# Designing a minibinder against a peptidylprolyl isomerase

This site on a peptidylprolyl isomerase from leotiomyceta poses a problem of mixed chemistry. The target's aromatic and aliphatic side chains form a pocket, while arginines, an aspartate and loop backbone lie around it. A binder has to cover nonpolar surface without leaving the neighboring polar groups stripped of water and unpaired.

Target sequence: MATQLEKKVIQPGNKTDYPKTGDEVTIQYTGWLHEPSKAANGYKGKQFDSSVGRGDFKTQIGVGRVIPGWDQGVLQMSLGEKCTLTIPGRMAYGDRGFPGLIPPDATLIFDVYLKGINSKKI

The starting design is a helical minibinder of 83 residues: MAEEILKLLEEFEREAGNPKRREELSEKILALATEEERKYLEGVLMYHIMGKEIPGFDGLKEKVKEMFRKFMKILEKRLKEEQ

A model of the two together, with the target as the first chain:
Amino acid sequence: MATQLEKKVIQPGNKTDYPKTGDEVTIQYTGWLHEPSKAANGYKGKQFDSSVGRGDFKTQIGVGRVIPGWDQGVLQMSLGEKCTLTIPGRMAYGDRGFPGLIPPDATLIFDVYLKGINSKKI
Amino acid sequence: MAEEILKLLEEFEREAGNPKRREELSEKILALATEEERKYLEGVLMYHIMGKEIPGFDGLKEKVKEMFRKFMKILEKRLKEEQ
Repeated sequence: MATQLEKKVIQPGNKTDYPKTGDEVTIQYTGWLHEPSKAANGYKGKQFDSSVGRGDFKTQIGVGRVIPGWDQGVLQMSLGEKCTLTIPGRMAYGDRGFPGLIPPDATLIFDVYLKGINSKKI
Repeated sequence: MAEEILKLLEEFEREAGNPKRREELSEKILALATEEERKYLEGVLMYHIMGKEIPGFDGLKEKVKEMFRKFMKILEKRLKEEQ
């Protein structure tokens, strides 16, 4: 069970453009519940959300508009990077979870593709 | 009973800015809801009551809309069955 944020780079970005706190980021993501029995598939259990098919997600980063694991993890990404974030529950939806979607204390797995920082786009 | 849920949801909408009243309405609505309806509705009501106190509020917006659409499909079927 992850006790802190873990980030694994899948595809490197440009390594020069990193978002700053307050920047608008443009992201494609998919999120799963962590499932211990699914080690062979990166612990990806039930998919609970994805931006694929809805259009890219835009938000201000580093300012608490997304879960803390995203605020920390996305600030470490450079433009064009794809990564997998493993986010412990305390940095996600906590002991409350979100009824119907996220169980209490759930660890989450996100694939994240950073497609834009403000007006800079891939 | 499904009709009463609709009336309470209309009141819930009008009570934006009054979280205490919205909590009271939420309790009444969920008490009338079936288990299938509560599956989607509990999270939707919590989202609108707590607002930005919810971790990741921005990231949940589209999913909450989807959950509400699923709830409404279930409720509308029950409305027809109860007429």

All complexes here are modeled, and the binding outcomes are predicted from them rather than measured. The binder initially meets the target through helix 3, helix 4 and the loop between them.

## The start of helix 4 and the target's R65

The first mutant, D58->S with G59->A, is inferior to the starting design by the score. The binder's D58 originally lies against the target's F57, hydrogen-bonds to its T59, and holds its R65 through a salt bridge and a backbone hydrogen bond. Serine offers only a bond to the R65 backbone, while the new alanine touches the target's F57. New bonds from the binder's G56 apparently cannot make up the loss.

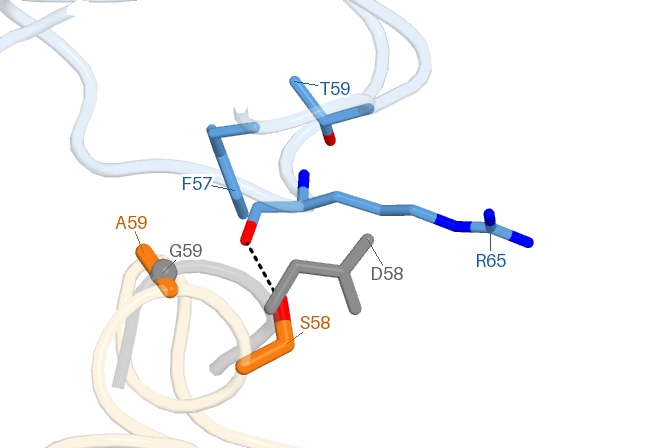
D58->S and G59->A beside target F57, T59 and R65, with old side chains in gray, new ones in orange and target residues in blue. Each close-up shows one of several predicted models, with close polar atoms joined by dashes; the text counts only contacts that most of the models share.

With M46->H and D58->P, computed binding goes down sharply. Histidine keeps methionine's contacts with the target's R96, F98 and P99 and adds a hydrogen bond to R96. Proline rests against the target's Y29 and F57, giving up its T59 and R65. Having neither a charge nor a backbone NH, proline is the likelier source of the cost.

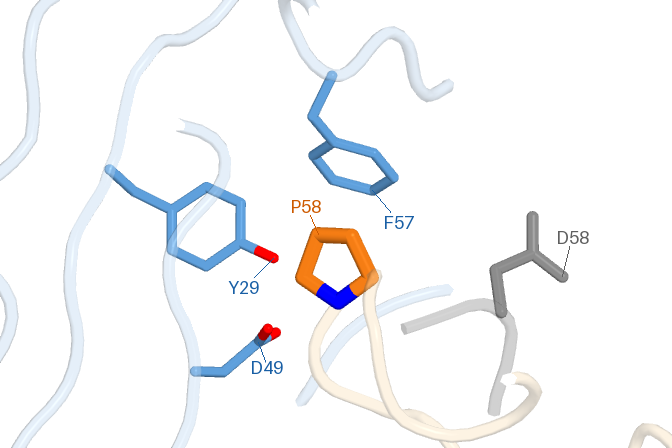
D58->P near target Y29, D49 and F57, with the old binder overlaid on the new pose.

Pairing Y47->I with D58->Q gives a mutant far inferior to the start by the score. The mutations remove a ring that meets the target's F98 and the charge that pairs with its R65. The binder cannot be placed reliably, so its new contacts are unknown.

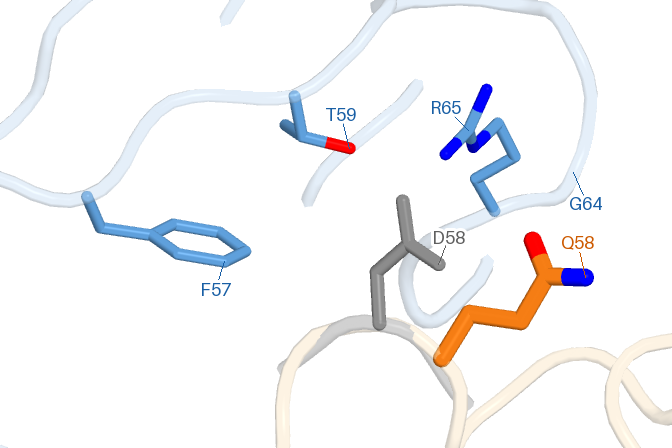
D58->Q overlaid on the earlier pose, near target F57, T59, G64 and R65.

E42->Q with D58->Y also sends computed binding far down. The binder's E42 originally touches the target's P99, but the mutant has no trustworthy pose for comparison. Exchanging the small, charged D58 for a bulky ring is the more drastic change, though the effects cannot be separated.

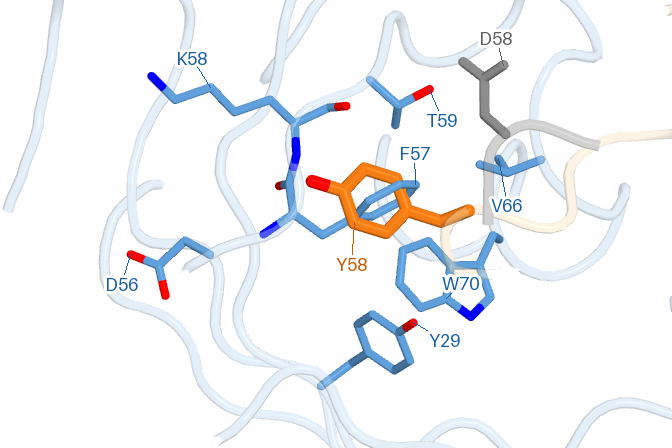
D58->Y overlaid on the earlier pose, among target Y29, F57, T59, V66 and W70.

The mutant carrying G56->Y and D58->P is far inferior by the score. Tyrosine, like the glycine before it, only grazes the target's R65, V66 and Y93, so its bulk buys little. Proline again sits by the target's Y29 and F57 without aspartate's polar bonds, and the binder's L60 leaves the target's Y93.

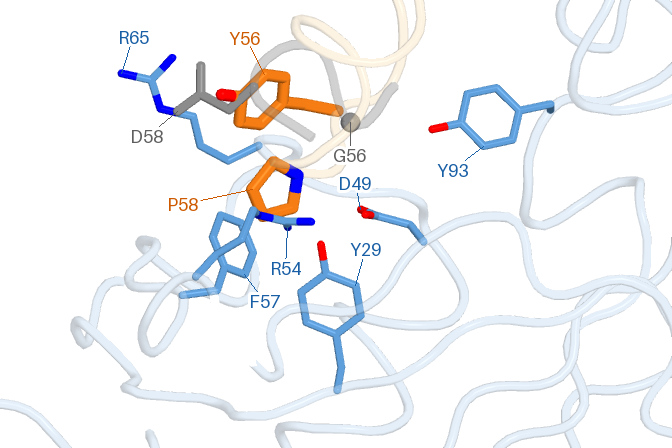
D58->P and G56->Y near target Y29, F57, R65 and Y93, with the old binder overlaid on the new pose.

Computed binding goes down steeply for M50->Y with D58->P. Tyrosine loses methionine's contact with the target's R96, and proline settles as before. Similar results with different partner mutations suggest that proline at 58 is the shared liability.

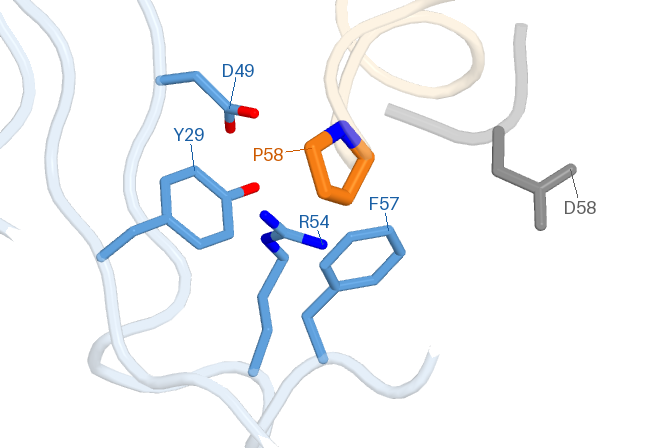
D58->P near target Y29, D49, R54 and F57, with the old binder superimposed on the new pose.

## Helix 4 and the aromatic pocket

G56->F with K63->L is far inferior by the score to the start, which remains the best design so far. No dependable complex emerges. Phenylalanine may crowd a loop position where glycine just skims the target, and leucine cannot make lysine's side-chain hydrogen bond to the backbone of the target's F48.

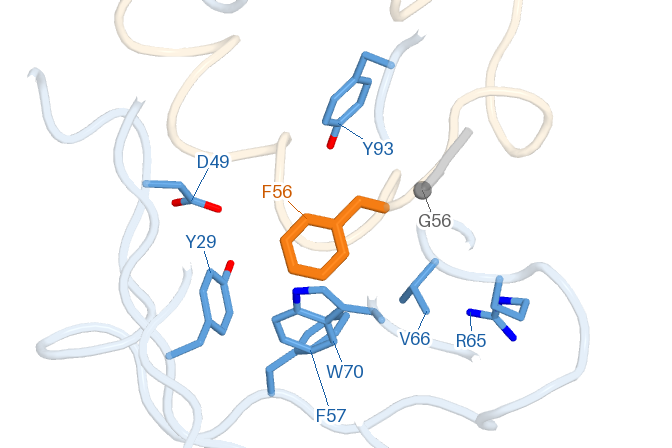
G56->F among target Y29, F57, R65, V66, W70 and Y93.

With G59->M and M67->Y, computed binding goes up. Where glycine made only glancing contact, methionine reaches the target's F57, V66, I67, W70 and F110. Its flexible, nonpolar chain plausibly fills space that was empty. At binder position 67, tyrosine trades contact with the target's F98 for its G100 and L101, hydrogen-bonding to the G100 backbone. Either mutation could contribute, and both are carried forward in the best design so far.

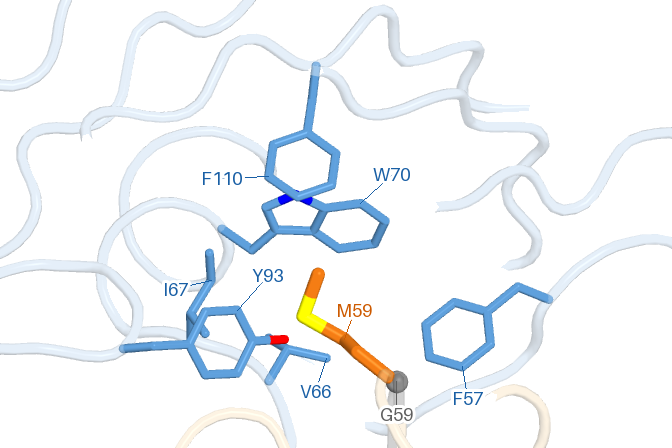
G59->M among target F57, V66, I67, W70, Y93 and F110.

Against this new design, M50->Y with M59->G is far inferior by the score. Tyrosine preserves contact with the target's R96 this time, but glycine vacates the pocket. The binder's Y67 is still present, so the result suggests that M59 matters, although the change at 50 clouds the comparison.

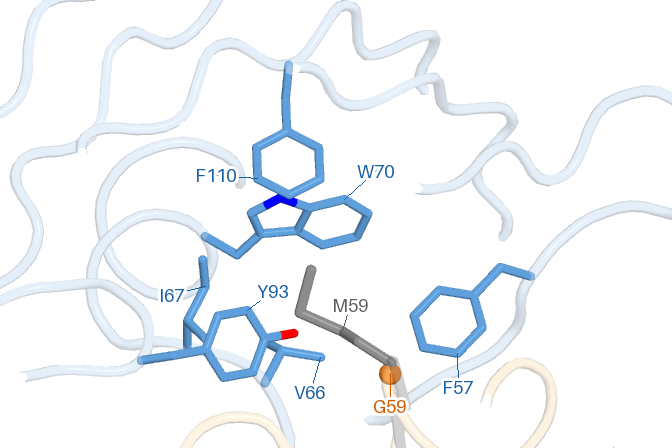
M59->G among target F57, V66, I67, W70, Y93 and F110.

Y47->S and K63->L together bring computed binding down by a large margin. Binder position 47 now hardly reaches the target's F98 with either side chain. Leucine touches the target's D49 and L101 but loses the bond to its F48 backbone, placing hydrocarbon beside a carboxylate, which is probably unfavorable. The binder's Y67 also loses its bond to the target's G100.

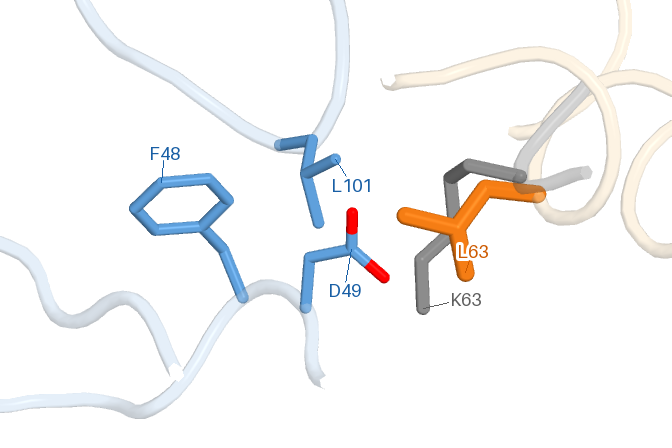
K63->L beside target F48, D49 and L101.

Combining D58->P with M59->G yields a mutant far inferior by the score. Proline meets the target's Y29, F57 and W70, and the glycine backbone hydrogen-bonds to its Y29 and D49. These seem poor compensation for losing the salt bridge to the target's R65 along with the buried methionine.

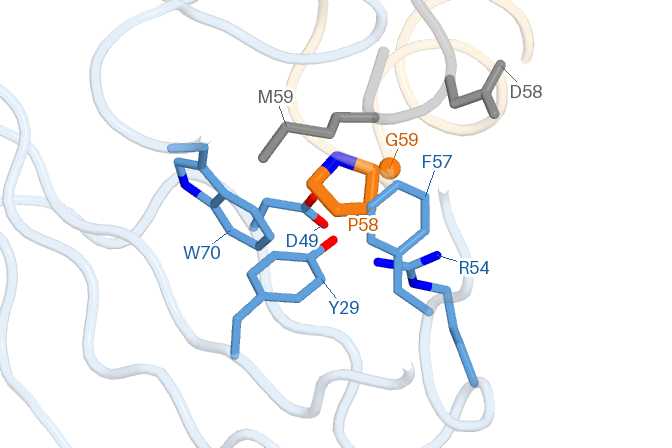
M59->G and D58->P near target Y29, D49, F57 and W70, with the old binder overlaid on the new pose.

## Helices 3 and 4 along the target's F98 loop

For K39->V with D58->L, computed binding goes down. Binder position 39 stays at the fringe of the target's P99 and G100. Leucine leans on the target's R65 but cannot pair with its charge or hydrogen-bond to T59. That loss may outweigh the relief of a like-charge approach between the binder's K52 and the same arginine.

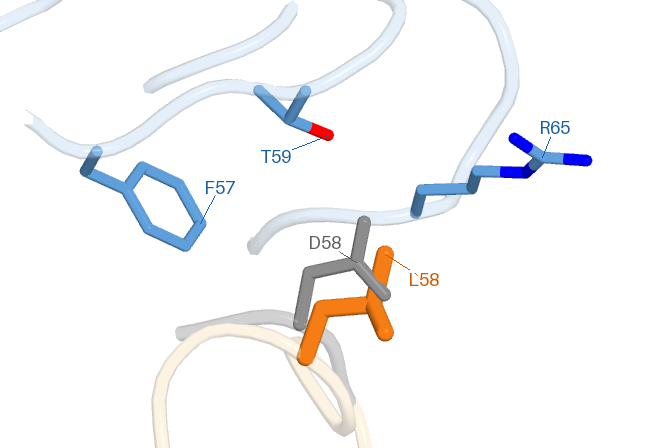
D58->L beside target F57, T59 and R65.

By the score, K39->S with Y47->I is far inferior. Neither position has much contact with the target before or after, so direct contacts do not explain the drop. The binder's I54 and P55 lose their hold on the target's F98 and Y93, respectively, but that also happens in the preceding mutant, where the cost is smaller.

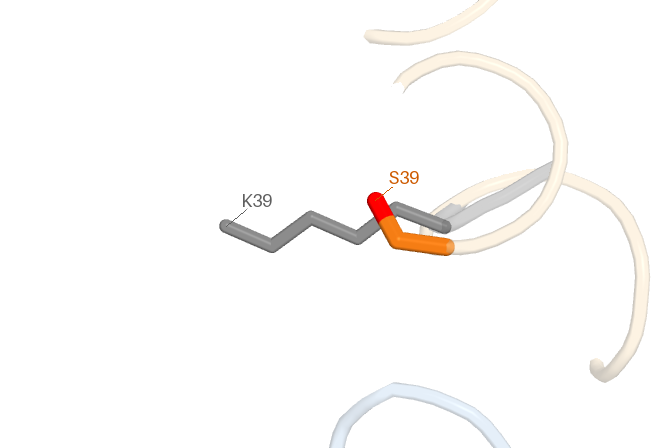
K39->S, with no target residue near enough to be drawn.

L60->W with Y67->H takes computed binding a long way down. Tryptophan retains leucine's contacts with the target's Y93 and F98, adds a hydrogen bond to Y93 and reaches its L101 and I102. Histidine loses the bond to the target's G100 and scarcely meets L101. Losing the tyrosine, or accommodating the larger ring at 60, may cost more than the added contacts return.

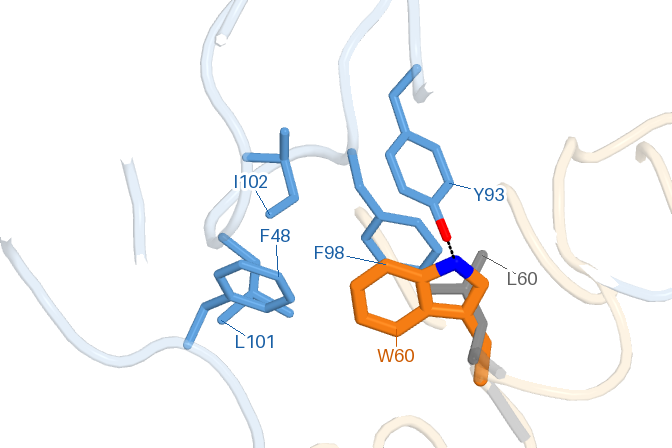
L60->W among target F48, Y93, F98, L101 and I102.

The mutant with M46->W and E62->W is far inferior by the score. The tryptophans reach no new partners: the target's R96, F98 and P99 remain by position 46, and its R54 by position 62. Meanwhile the binder's M50, I54 and P55 lose their contacts. Bulk may displace these neighbors, and removing a negative charge near an arginine may add to the cost.

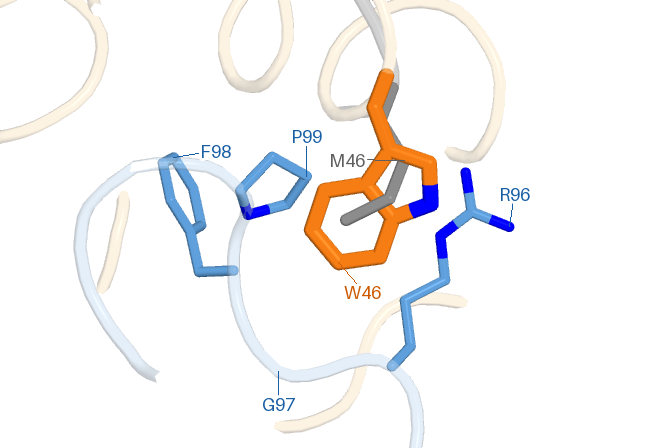
M46->W against target R96, G97, F98 and P99.

When L60->M accompanies K63->G, computed binding goes down heavily. Methionine keeps leucine's partners and adds the target's L101, whereas glycine gives up all lasting contact, including the bond to the target's F48 backbone. Glycine also tends to destabilize helices, making it the more probable cause.

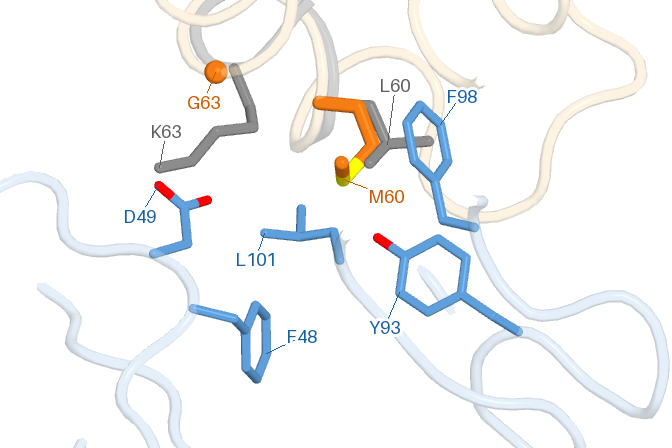
L60->M and K63->G near target F48, D49, Y93, F98 and L101.

## The binder's connecting loop and the pocket rim

M50->Q with P55->I is superior by the score. Glutamine has less contact with the target's R96 than methionine did. Isoleucine keeps proline's contact with the target's Y93 and extends to its I67, while the binder's D58 now also rests against the target's T59. Broader nonpolar coverage is a plausible explanation, though neither mutation is tested alone. Both join the best design so far.

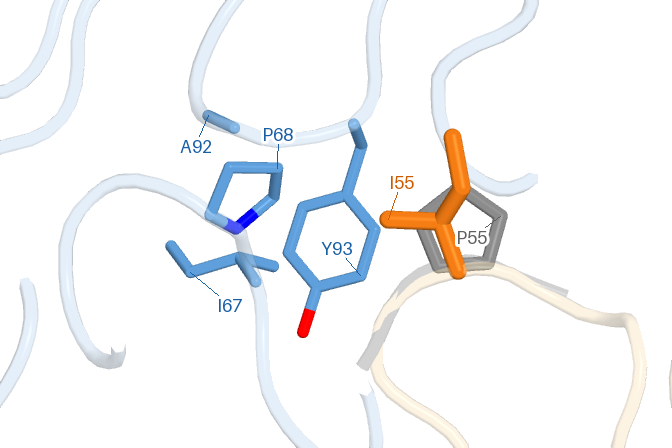
P55->I beside target I67, P68, A92 and Y93.

Relative to that design, F57->L with K63->R moves computed binding down. Binder residue 57 keeps its backbone hydrogen bond with the target's R65. Arginine retains lysine's interactions with the target's F48 and L101 and forms a salt bridge with its D49. The contacts do not account for the decline.

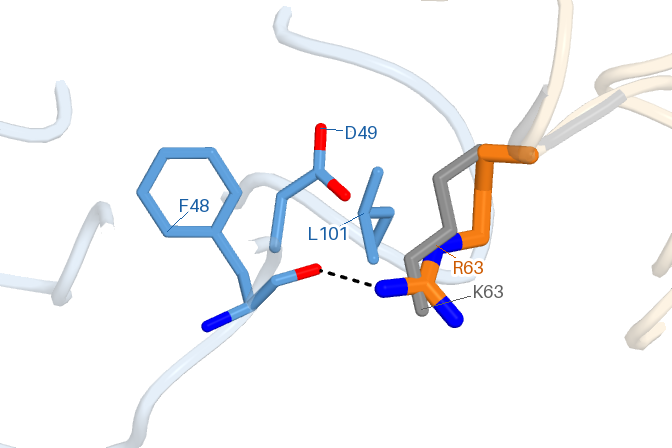
K63->R beside target F48, D49 and L101.

I55->W with F57->Q proves far inferior by the score. Glutamine preserves the backbone bond to the target's R65, but tryptophan sits on its P68 instead of I67 and Y93, and the binder's I54 loses the target's F98. The indole is probably too large for the niche that isoleucine occupies.

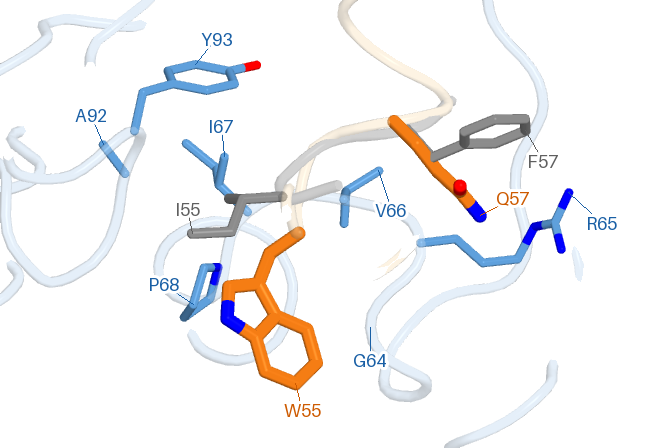
I55->W and F57->Q near target R65, I67, P68 and Y93.

## The interface as a whole

The best design overall carries M50->Q, P55->I, G59->M and M67->Y. It is far superior to the start by the score, and its interface is predicted with confidence.

Final sequence: MAEEILKLLEEFEREAGNPKRREELSEKILALATEEERKYLEGVLMYHIQGKEIIGFDMLKEKVKEYFRKFMKILEKRLKEEQ

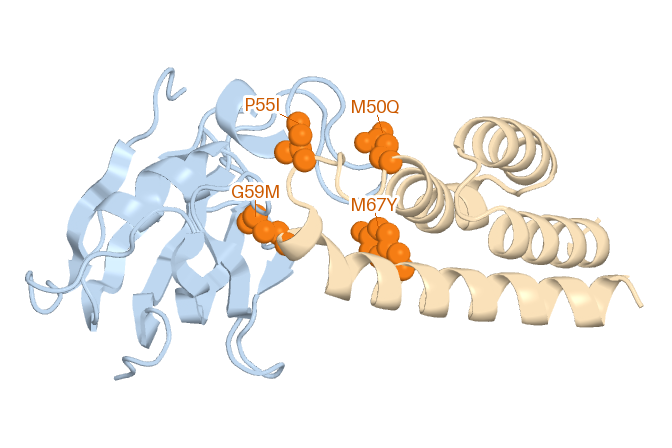
The final complex, with the target in pale blue, the binder in pale orange and side chains that differ from the start as orange spheres.

Because the mutations come in pairs, preferences at single positions are inferences. The predictions favor an interface centered on binder helix 4, with aspartate at 58 to engage the target's T59 and R65, and methionine at 59 to enter the pocket lined by its F57, V66, I67, W70 and F110. Further along, they favor leucine at 60 against the target's Y93 and F98, lysine at 63 bonding to its F48 backbone, and tyrosine at 67 bonding to its G100 backbone.

Around this core, the favored design uses medium-sized nonpolar side chains: the binder's I55 against the target's I67 and Y93, and the binder's M46 and I54 against the target's F98. It also keeps glutamate at 62 near the target's R54, accepts glutamine at 50, and retains tyrosine at 47 despite little direct contact.

The predictions argue against replacing the binder's D58, emptying the pocket at 59, removing the hydrogen-bonding side chain at 63, or placing large aromatics at 46, 50, 55, 56, 60 or 62. Overall, they favor filling the nonpolar pocket while preserving the polar bonds around its rim.